The target is an ABC-type glycine betaine transport system substrate-binding domain-containing protein from Enterobacterales.

Target sequence: MRLTSRLLGLLSATLLFTASVHAAPLILATKSFTEQHILSALTVQYLQKKGFQVQPQTNIATVISRNAMINKQVDMTWEYTGTSLIIFNHIKERMTPEQSYETVKRLDAKHGLVWLKPADMNNTYAFAMQRKRAEDEHINTMTF

Starting nanobody (VHH), numbered sequentially along the chain: EVQLVESGGGLVQAGGSLRLSCVASGIITSNNLMAWYRQPPGNERDWVATIMSSLTEYADSVKGRFTVSRDNAKNTLYLQMNSLEPEDTATYYCWDFRRRIWGQGTLVTVSS

Computed backbone of the complex, before any changes:
């Protein structure tokens, strides 16, 4: 009758050790205007239903959001493809929305960013993520 | 493991001033995105201010009264709070976006 108390102690320690693993929250940069707040709320709700912890951060301006994503301080944002094409990648040629999206997607990959477009949105506004974080969380598509 | 420790909270009368500090146990640099949040008693944690390099942003409720700054040589983030109002009563937290960590918080109470 000396085995039962030691066995319970080992099981308790094992359960405590395995219960402490969880993923860090996804940081969503949100600009100050109404469309951004709506998209942010939808994105938070969608990702929470998928089991992610999401921390939205409001009032992150365009330049801060870009630099923070490149240096892994922010994970994701909604952005105009034209902003990335013209402001960040310095492309002055006019393009169709589809050409802009595909060009930005290719160019921004060099900075460790991935672009995801929801199937029912046009190509002028899309979702951008830090690549390392998207890969680690297995986020390849966004379907709202 | 890096920690953030807030200090400088306390009891102050309306119209008064306080300066909060957030000391990091590791190095912070100018491109480190950092923020102040506050949690009023019985409420959710609200954003107050954000700093990256020389760029700052403020919640509308604190704009013109609060100033966020940092001293990278001291690994310290500051929040200068002037013209304090009773609705500024909260526990104030710093947040490091690079490390994804919160401080423990410092309580500010503004009396009428």
């Amino acid at each position: 009758m000396r085995l039962t108390s030691r066995l319970l102690g080992l099981l308790s320690a094992t359960l405590l050790f395995t219960a402490s693993v969880h993923a860090a929250p996804l940081i969503l940069a949100t600009k100050s205007f109404t469309e951004q707040h709506i998209l942010s709320a939808l994105t938070v709700q969608y990702l929470q239903k998928k089991g992610f912890q999401v921390q939205p951060q409001t009032n992150i301006a365009t330049v801060i959001s870009r630099n923070a994503m490149i240096n892994k301080q922010v994970d994701m944002t909604w952005e105009y493809t034209g902003t990335s094409l013209i402001i960040f990648n310095h492309i002055k040629e006019r393009m169709t929305p589809e050409q802009s999206y595909e060009t930005v997607k290719r160019l921004d990959a060099k900075h460790g960013l991935v672009w995801l477009k929801p199937a029912d949105m046009n190509n002028t506004y899309a979702f951008a993520m830090q690549r390392k974080r998207a890969e680690d969380e297995h986020i390849n598509t966004m379907t709202f | 493991e890096v920690q953030l420790v807030e200090s400088g909270g306390g009891l102050v009368q309306a119209g008064g001033s306080l300066r909060l500090s957030c000391v990091a146990s590791g190095i912070i640099t100018s491109n480190n995105l950092m923020a102040w949040y506050r949690q009023p008693p019985g409420n959710e944690r609200d954003w107050v201010a954000t700093i990256m390099s020389s760029l700052t942003e403020y919640a509308d409720s604190v704009k013109g009264r609060f100033t966020v700054s940092r001293d990278n040589a001291k690994n310290t983030l500051y929040l200068q709070m002037n013209s304090l109002e009773p609705e500024d009563t909260a526990t104030y937290y710093c947040w490091d976006f690079r490390r994804r960590i919160w401080g423990q918080g410092t309580l500010v109470t503004v009396s009428s």

Every structure, gain, loss and neutral effect described here is a computational estimate rather than a measurement.

## Variant 1: Arg100→Val

Binder Arg100, in CDR3, hydrogen-bonds to the target backbone at Pro25 and Lys72, rests against Ile27, and forms a salt bridge with Asp75 near the positive Arg133. The mutation is predicted to be beneficial, and this variant becomes the working design.

Valine only grazes target Pro25, Ile27 and Gln55. Elsewhere, binder Asn31 and Met52 gain contact with target Asn71, while binder Asn31 and Tyr37 lose hydrogen bonds. Relief of charge repulsion or the wider rearrangement may account for the gain.

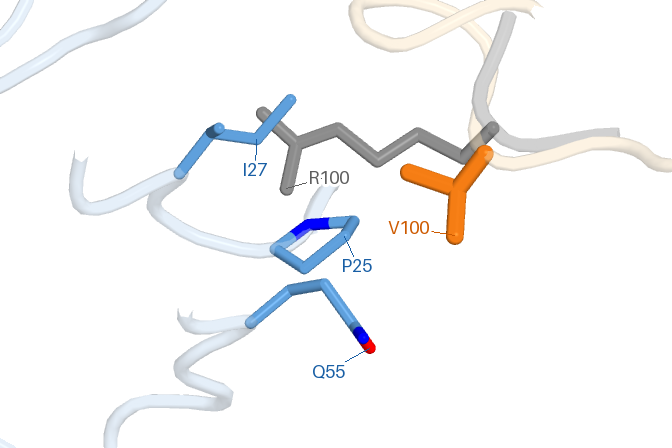
Arg100→Val near target Pro25, Ile27 and Gln55 (blue), with the old side chain (gray) overlaid on the pose of the new one (orange). Each close-up shows one of several predicted models, with close polar atoms joined by dashes; some don't hold up in repeat predictions, and the text doesn't count them.

## Variant 2: Leu33→Val

In CDR1, binder Leu33 lies against target Gln73 and hydrogen-bonds to it through its own backbone. The calculation disfavors valine, so leucine stays.

Val33 still touches target Gln73 but loses the hydrogen bond, although binder Glu57 gains one to the backbone of target Ala61. The shorter, β-branched side chain may position the loop less well.

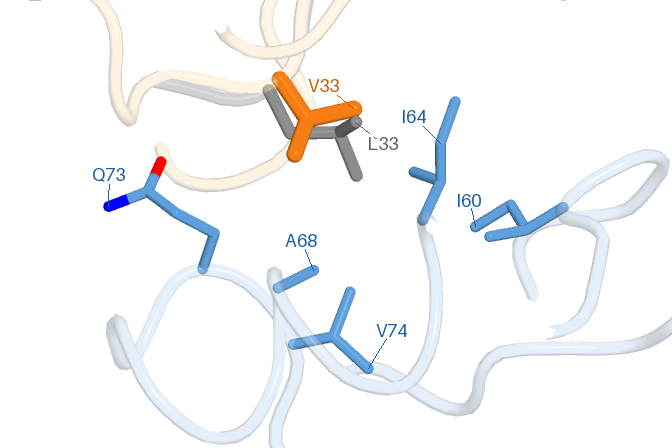
Leu33→Val among target Ile60, Ile64, Ala68, Gln73 and Val74.

## Variant 3: Trp95→Phe

Binder Trp95, in CDR3, leans on target Gln57 and hydrogen-bonds to it. The mutation is predicted to be neutral and is not kept.

Phenylalanine preserves the packing but has no hydrogen-bond donor in its ring, which suggests that this bond contributes little.

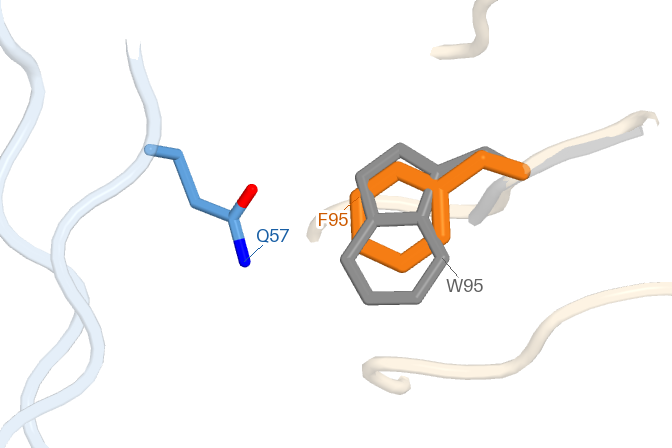
Trp95→Phe beside target Gln57.

## Variant 4: Thr50→Asn

Binder Thr50, in CDR2, touches Ile64 on a target helix. The predicted effect is positive, and Asn50 enters the working design.

Asparagine hydrogen-bonds to the backbone of target Asn59. Binder Leu33 now meets target Ile64, and binder Glu57 bonds to the backbone of target Ala61. The longer amide side chain probably reaches the target loop more easily, helping its neighbors settle.

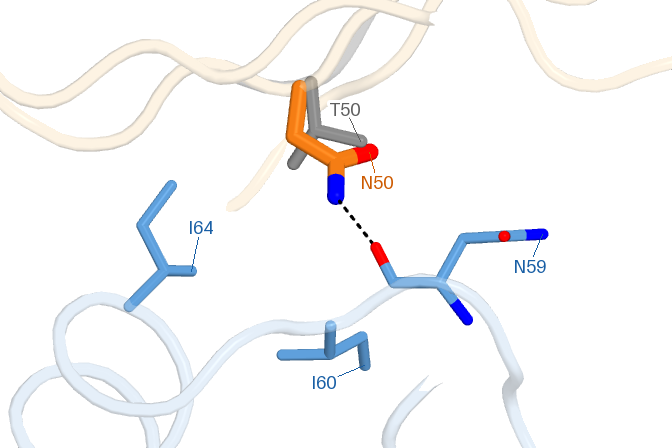
Thr50→Asn with target Asn59, Ile60 and Ile64.

## Variant 5: Arg98→Lys

Binder Arg98, in CDR3, contacts target Ile27 and Gln73, hydrogen-bonds to the Lys72 backbone, and pairs with Asp75 close to Arg133. Lysine gives a predicted loss and is set aside.

It retains the contacts with target Lys72 and Gln73 but loses Ile27 and the salt bridge. Positive charge alone seems insufficient: arginine's longer reach and broad guanidinium group can engage more partners at once.

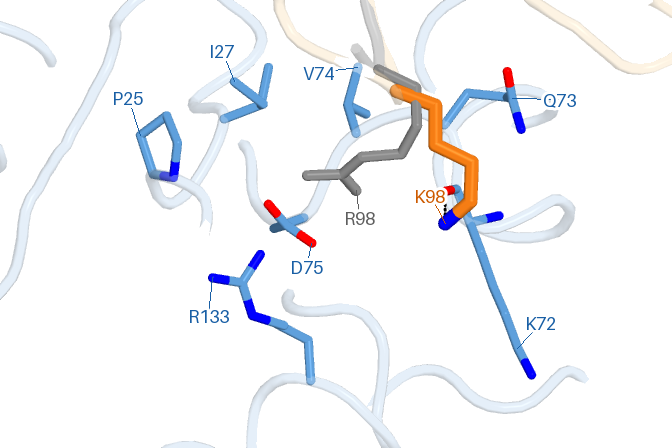
Arg98→Lys near target Ile27, Lys72, Gln73, Asp75 and Arg133.

## Variant 6: Trp95→Phe

With Asn50 in place, binder Trp95 still touches and hydrogen-bonds to target Gln57. The swap is again predicted to be harmless, with no gain, and tryptophan remains.

Phe95 keeps only the packing, so a smaller aromatic ring appears adequate here too.

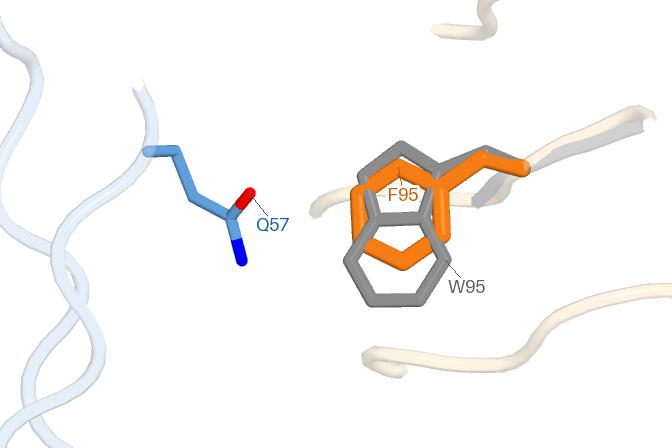
Trp95→Phe next to target Gln57.

## Variant 7: Asn31→Gly, Leu55→Glu, Arg98→Tyr

Binder Asn31 (CDR1) touches target Asn71, binder Leu55 (CDR2) covers target Val63, Ile64 and Asn67, and binder Arg98 pairs with target Asp75. The combination is predicted to be strongly deleterious and is dropped.

No reliable binding pose emerges. Placing a charge against a largely hydrophobic patch, removing the salt bridge and loosening CDR1 could each contribute, but their effects cannot be separated.

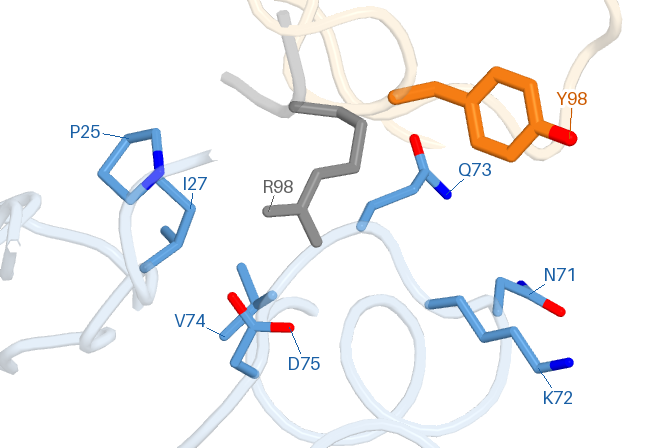
Arg98→Tyr with target Ile27, Asn71, Lys72, Gln73 and Asp75.

## Variant 8: Arg98→Phe

This mutation changes only binder Arg98, the partner of target Ile27, Lys72, Gln73 and Asp75. The predicted loss is large, and arginine stays.

The binder can no longer be placed with confidence. Phenylalanine's ring can supply neither the salt bridge nor the hydrogen bond that lysine retains, which may explain the heavier penalty.

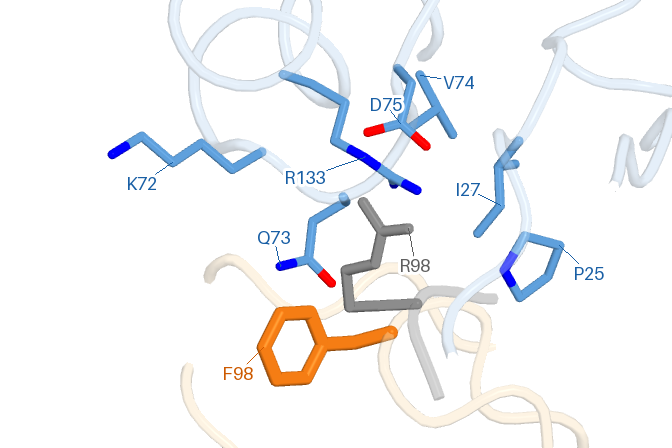
Arg98→Phe overlaid on the earlier pose, near target Ile27, Lys72, Gln73 and Asp75.

## Variant 9: Thr29→Ser

Binder Thr29, in CDR1, makes no persistent contact with the target. The predicted effect is neutral, leaving the working design unchanged.

Serine also stays clear of the target, so the missing methyl group probably matters little.

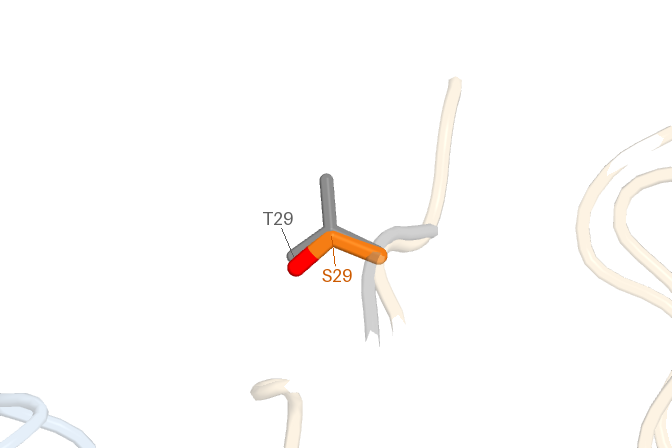
Thr29→Ser, with no target residue near enough to draw.

## Variant 10: Ser53→Gly

Binder Ser53, in CDR2, has no consistent target partner. The calculation neither favors nor disfavors glycine, and serine is retained.

Glycine makes no lasting contact either, and any added flexibility appears tolerated.

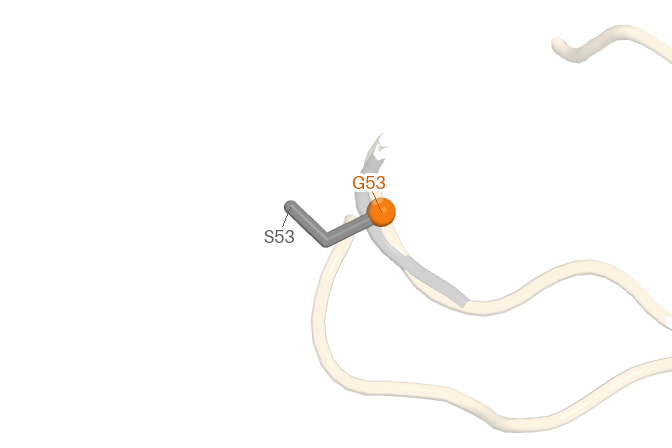
Ser53→Gly, with no target residue close enough to show.

## Variant 11: Asn50→Thr, Thr56→Ile, Arg98→Lys

Binder Asn50 bonds to the backbone of target Asn59, binder Thr56 (CDR2) brushes target Ile64, and binder Arg98 pairs with target Asp75. The calculation strongly disfavors this set, and none of it is kept.

Thr50 trades the hydrogen bond for contact with target Ile64, which Ile56 only skims. Lys98 again loses target Ile27 and Asp75, and the contacts that binder Leu33 and Glu57 gained in variant 4 disappear. The penalties implied by variants 4 and 5 plausibly add up.

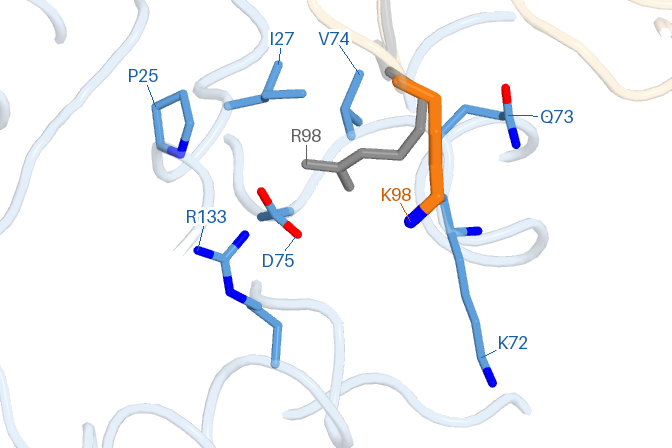
Arg98→Lys beside target Ile27, Lys72, Gln73 and Asp75.

## Variant 12: Met52→Glu, Leu55→Phe, Phe97→Trp

Binder Met52 (CDR2) lies along target Asn67, Ala68 and Asn71, with binder Leu55 on the same helix. Binder Phe97 (CDR3) touches target Gln57 and Ile60. The predicted effect is strongly negative, and the working design stands.

The binder adopts a different pose: Glu52 hydrogen-bonds to target Thr62, Phe55 meets target Ala61 and Ile64, and Trp97 reaches target Tyr80 and Thr83. The added charge and bulk may not fit the previous arrangement, though no single mutation can be blamed.

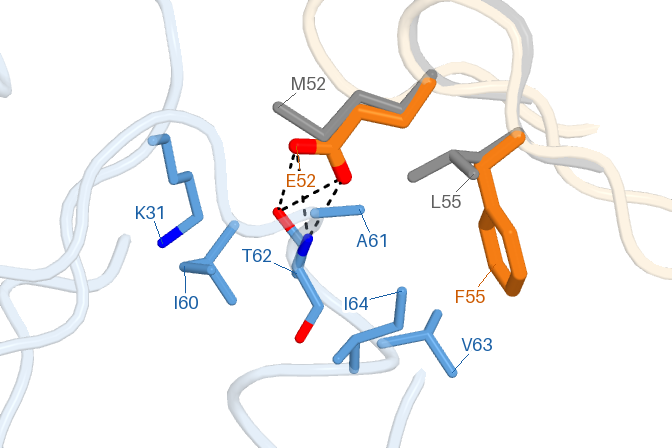
Met52→Glu and Leu55→Phe near target Ala61, Thr62 and Ile64, with the old binder overlaid on the new pose.

## Variant 13: Glu57→Ala

Binder Glu57, in CDR2, hydrogen-bonds to the backbone of target Ala61 and sits against Ala61 and Ile64. Alanine is predicted to be very harmful, so glutamate stays.

The calculation finds no dependable pose. Glutamate likely acts as an anchor, accepting a backbone hydrogen bond near the start of the target helix, which a methyl group cannot do.

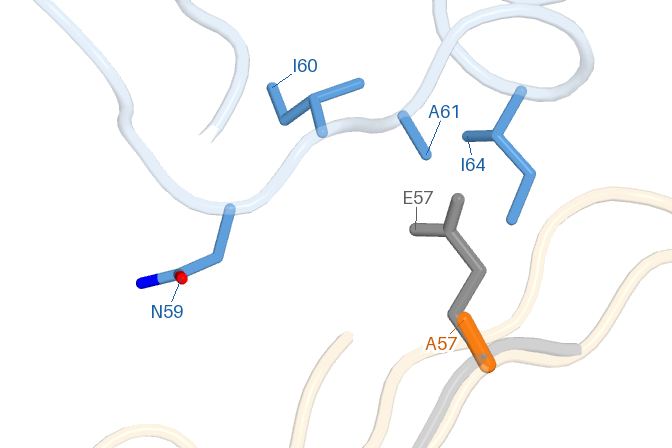
Glu57→Ala overlaid on the earlier pose, with target Asn59, Ile60, Ala61 and Ile64.

## Variant 14: Trp95→Phe, Phe97→Ile, Val100→Arg

Binder Trp95 and Phe97 both contact target Gln57, the latter also touching Ile60, while binder Val100 grazes target Pro25 and Ile27. Together the mutations give a predicted gain, and all three join the working design.

Phe95 now only brushes target Gln57, while Ile97 rests against it. Arg100 lies on target Ile27 and Gln55 and hydrogen-bonds to Gln57, as does binder framework residue Tyr37. Unlike the starting arginine, it avoids target Arg133. Smaller neighbors may make room for this placement, but the gain can only be credited to the set.

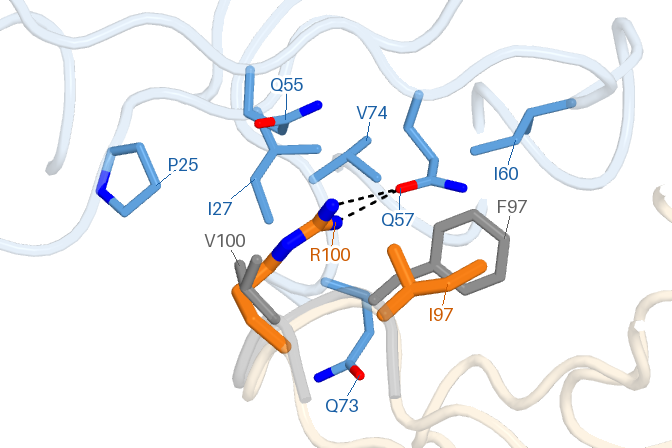
Phe97→Ile and Val100→Arg with target Ile27, Gln55, Gln57 and Ile60.

## Variant 15: Asn32→Arg, Leu33→Tyr, Leu55→Ala

Binder Asn32 and Leu33 both hydrogen-bond to target Gln73, and the leucine also touches Ile64. Binder Leu55 covers target Val63, Ile64 and Asn67. The result is a large predicted loss, and the variant is discarded.

Tyr33 adds contacts with target Ile60, Ala68 and Val74, but Arg32 scarcely reaches target Gln73 and Ala55 keeps only target Ile64. Binder Arg98 also loses its bond to target Lys72. The extra packing apparently cannot offset these losses.

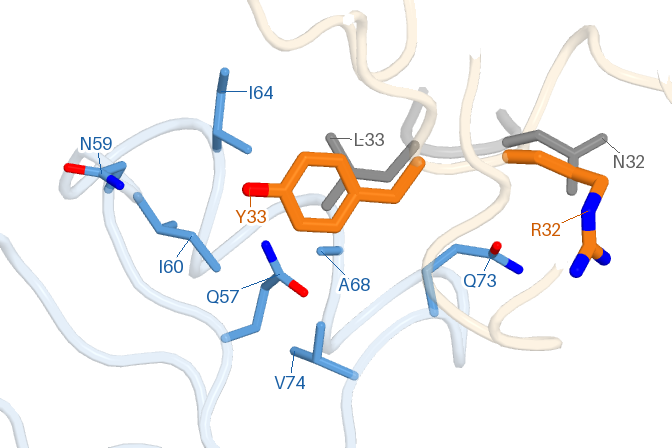
Leu33→Tyr and Asn32→Arg among target Ile60, Ile64, Ala68, Gln73 and Val74.

## Variant 16: Leu55→Ile, Phe95→Tyr, Arg98→Ile

Binder Leu55 sits on the target helix, binder Phe95 brushes target Gln57, and binder Arg98 links target Ile27, Lys72, Gln73 and Asp75. The set is strongly disfavored by the calculation and is not adopted.

Ile55 and Tyr95 keep their predecessors' contacts, but Ile98 retains only target Gln73. That glutamine loses its bond to binder Asn32 and its packing with Leu33, while gaining a bond to the Asn31 backbone. Given variants 5 and 8, removing Arg98 is the likeliest cause, although it is not isolated here.

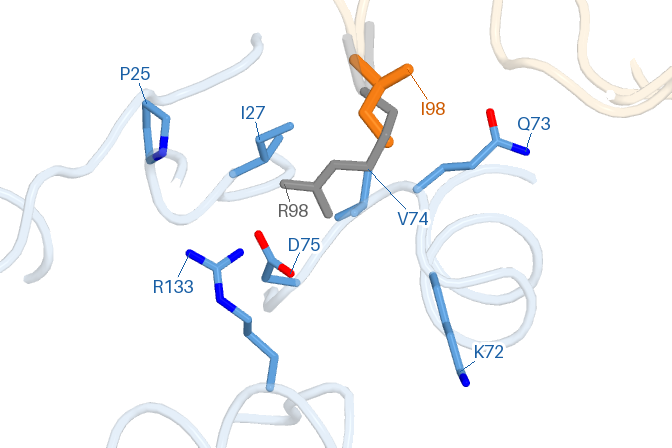
Arg98→Ile near target Ile27, Lys72, Gln73, Asp75 and Arg133.

## Final design

Variant 14 is the best overall and is strongly favored over the start, with a confidently predicted interface. It carries Thr50→Asn, Trp95→Phe and Phe97→Ile, with position 100 back to arginine.

Final sequence: EVQLVESGGGLVQAGGSLRLSCVASGIITSNNLMAWYRQPPGNERDWVANIMSSLTEYADSVKGRFTVSRDNAKNTLYLQMNSLEPEDTATYYCFDIRRRIWGQGTLVTVSS

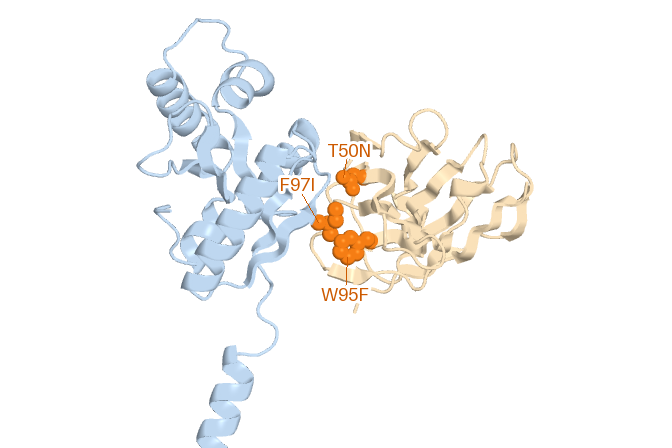
The final complex, with the target pale blue, the binder pale orange and side chains that differ from the start as orange spheres.

## What the target wants

The predictions most clearly favor three polar anchors on the binder: Arg98 for target Asp75 and the Lys72 backbone, Glu57 for the target's Ala61 backbone, and Asn50 for its Asn59 backbone.

The favored design covers the target helix from Val63 to Asn71 with medium-sized hydrophobic residues, binder Leu33, Met52 and Leu55, although the last two are only varied in combinations. Binder Asn32 and the Leu33 backbone hold target Gln73, while binder Tyr37, Ile97 and Arg100 surround target Gln57. Arginine's value at binder position 100 appears to depend on its neighbors. Binder positions 29, 53 and 95 tolerate the modest single changes tried.

The calculations argue against replacing binder Arg98, even with lysine, and against shortening Glu57 or Leu33. More tentatively, they disfavor acidic side chains at binder positions 52 and 55, and extra packing gained at the expense of established hydrogen bonds.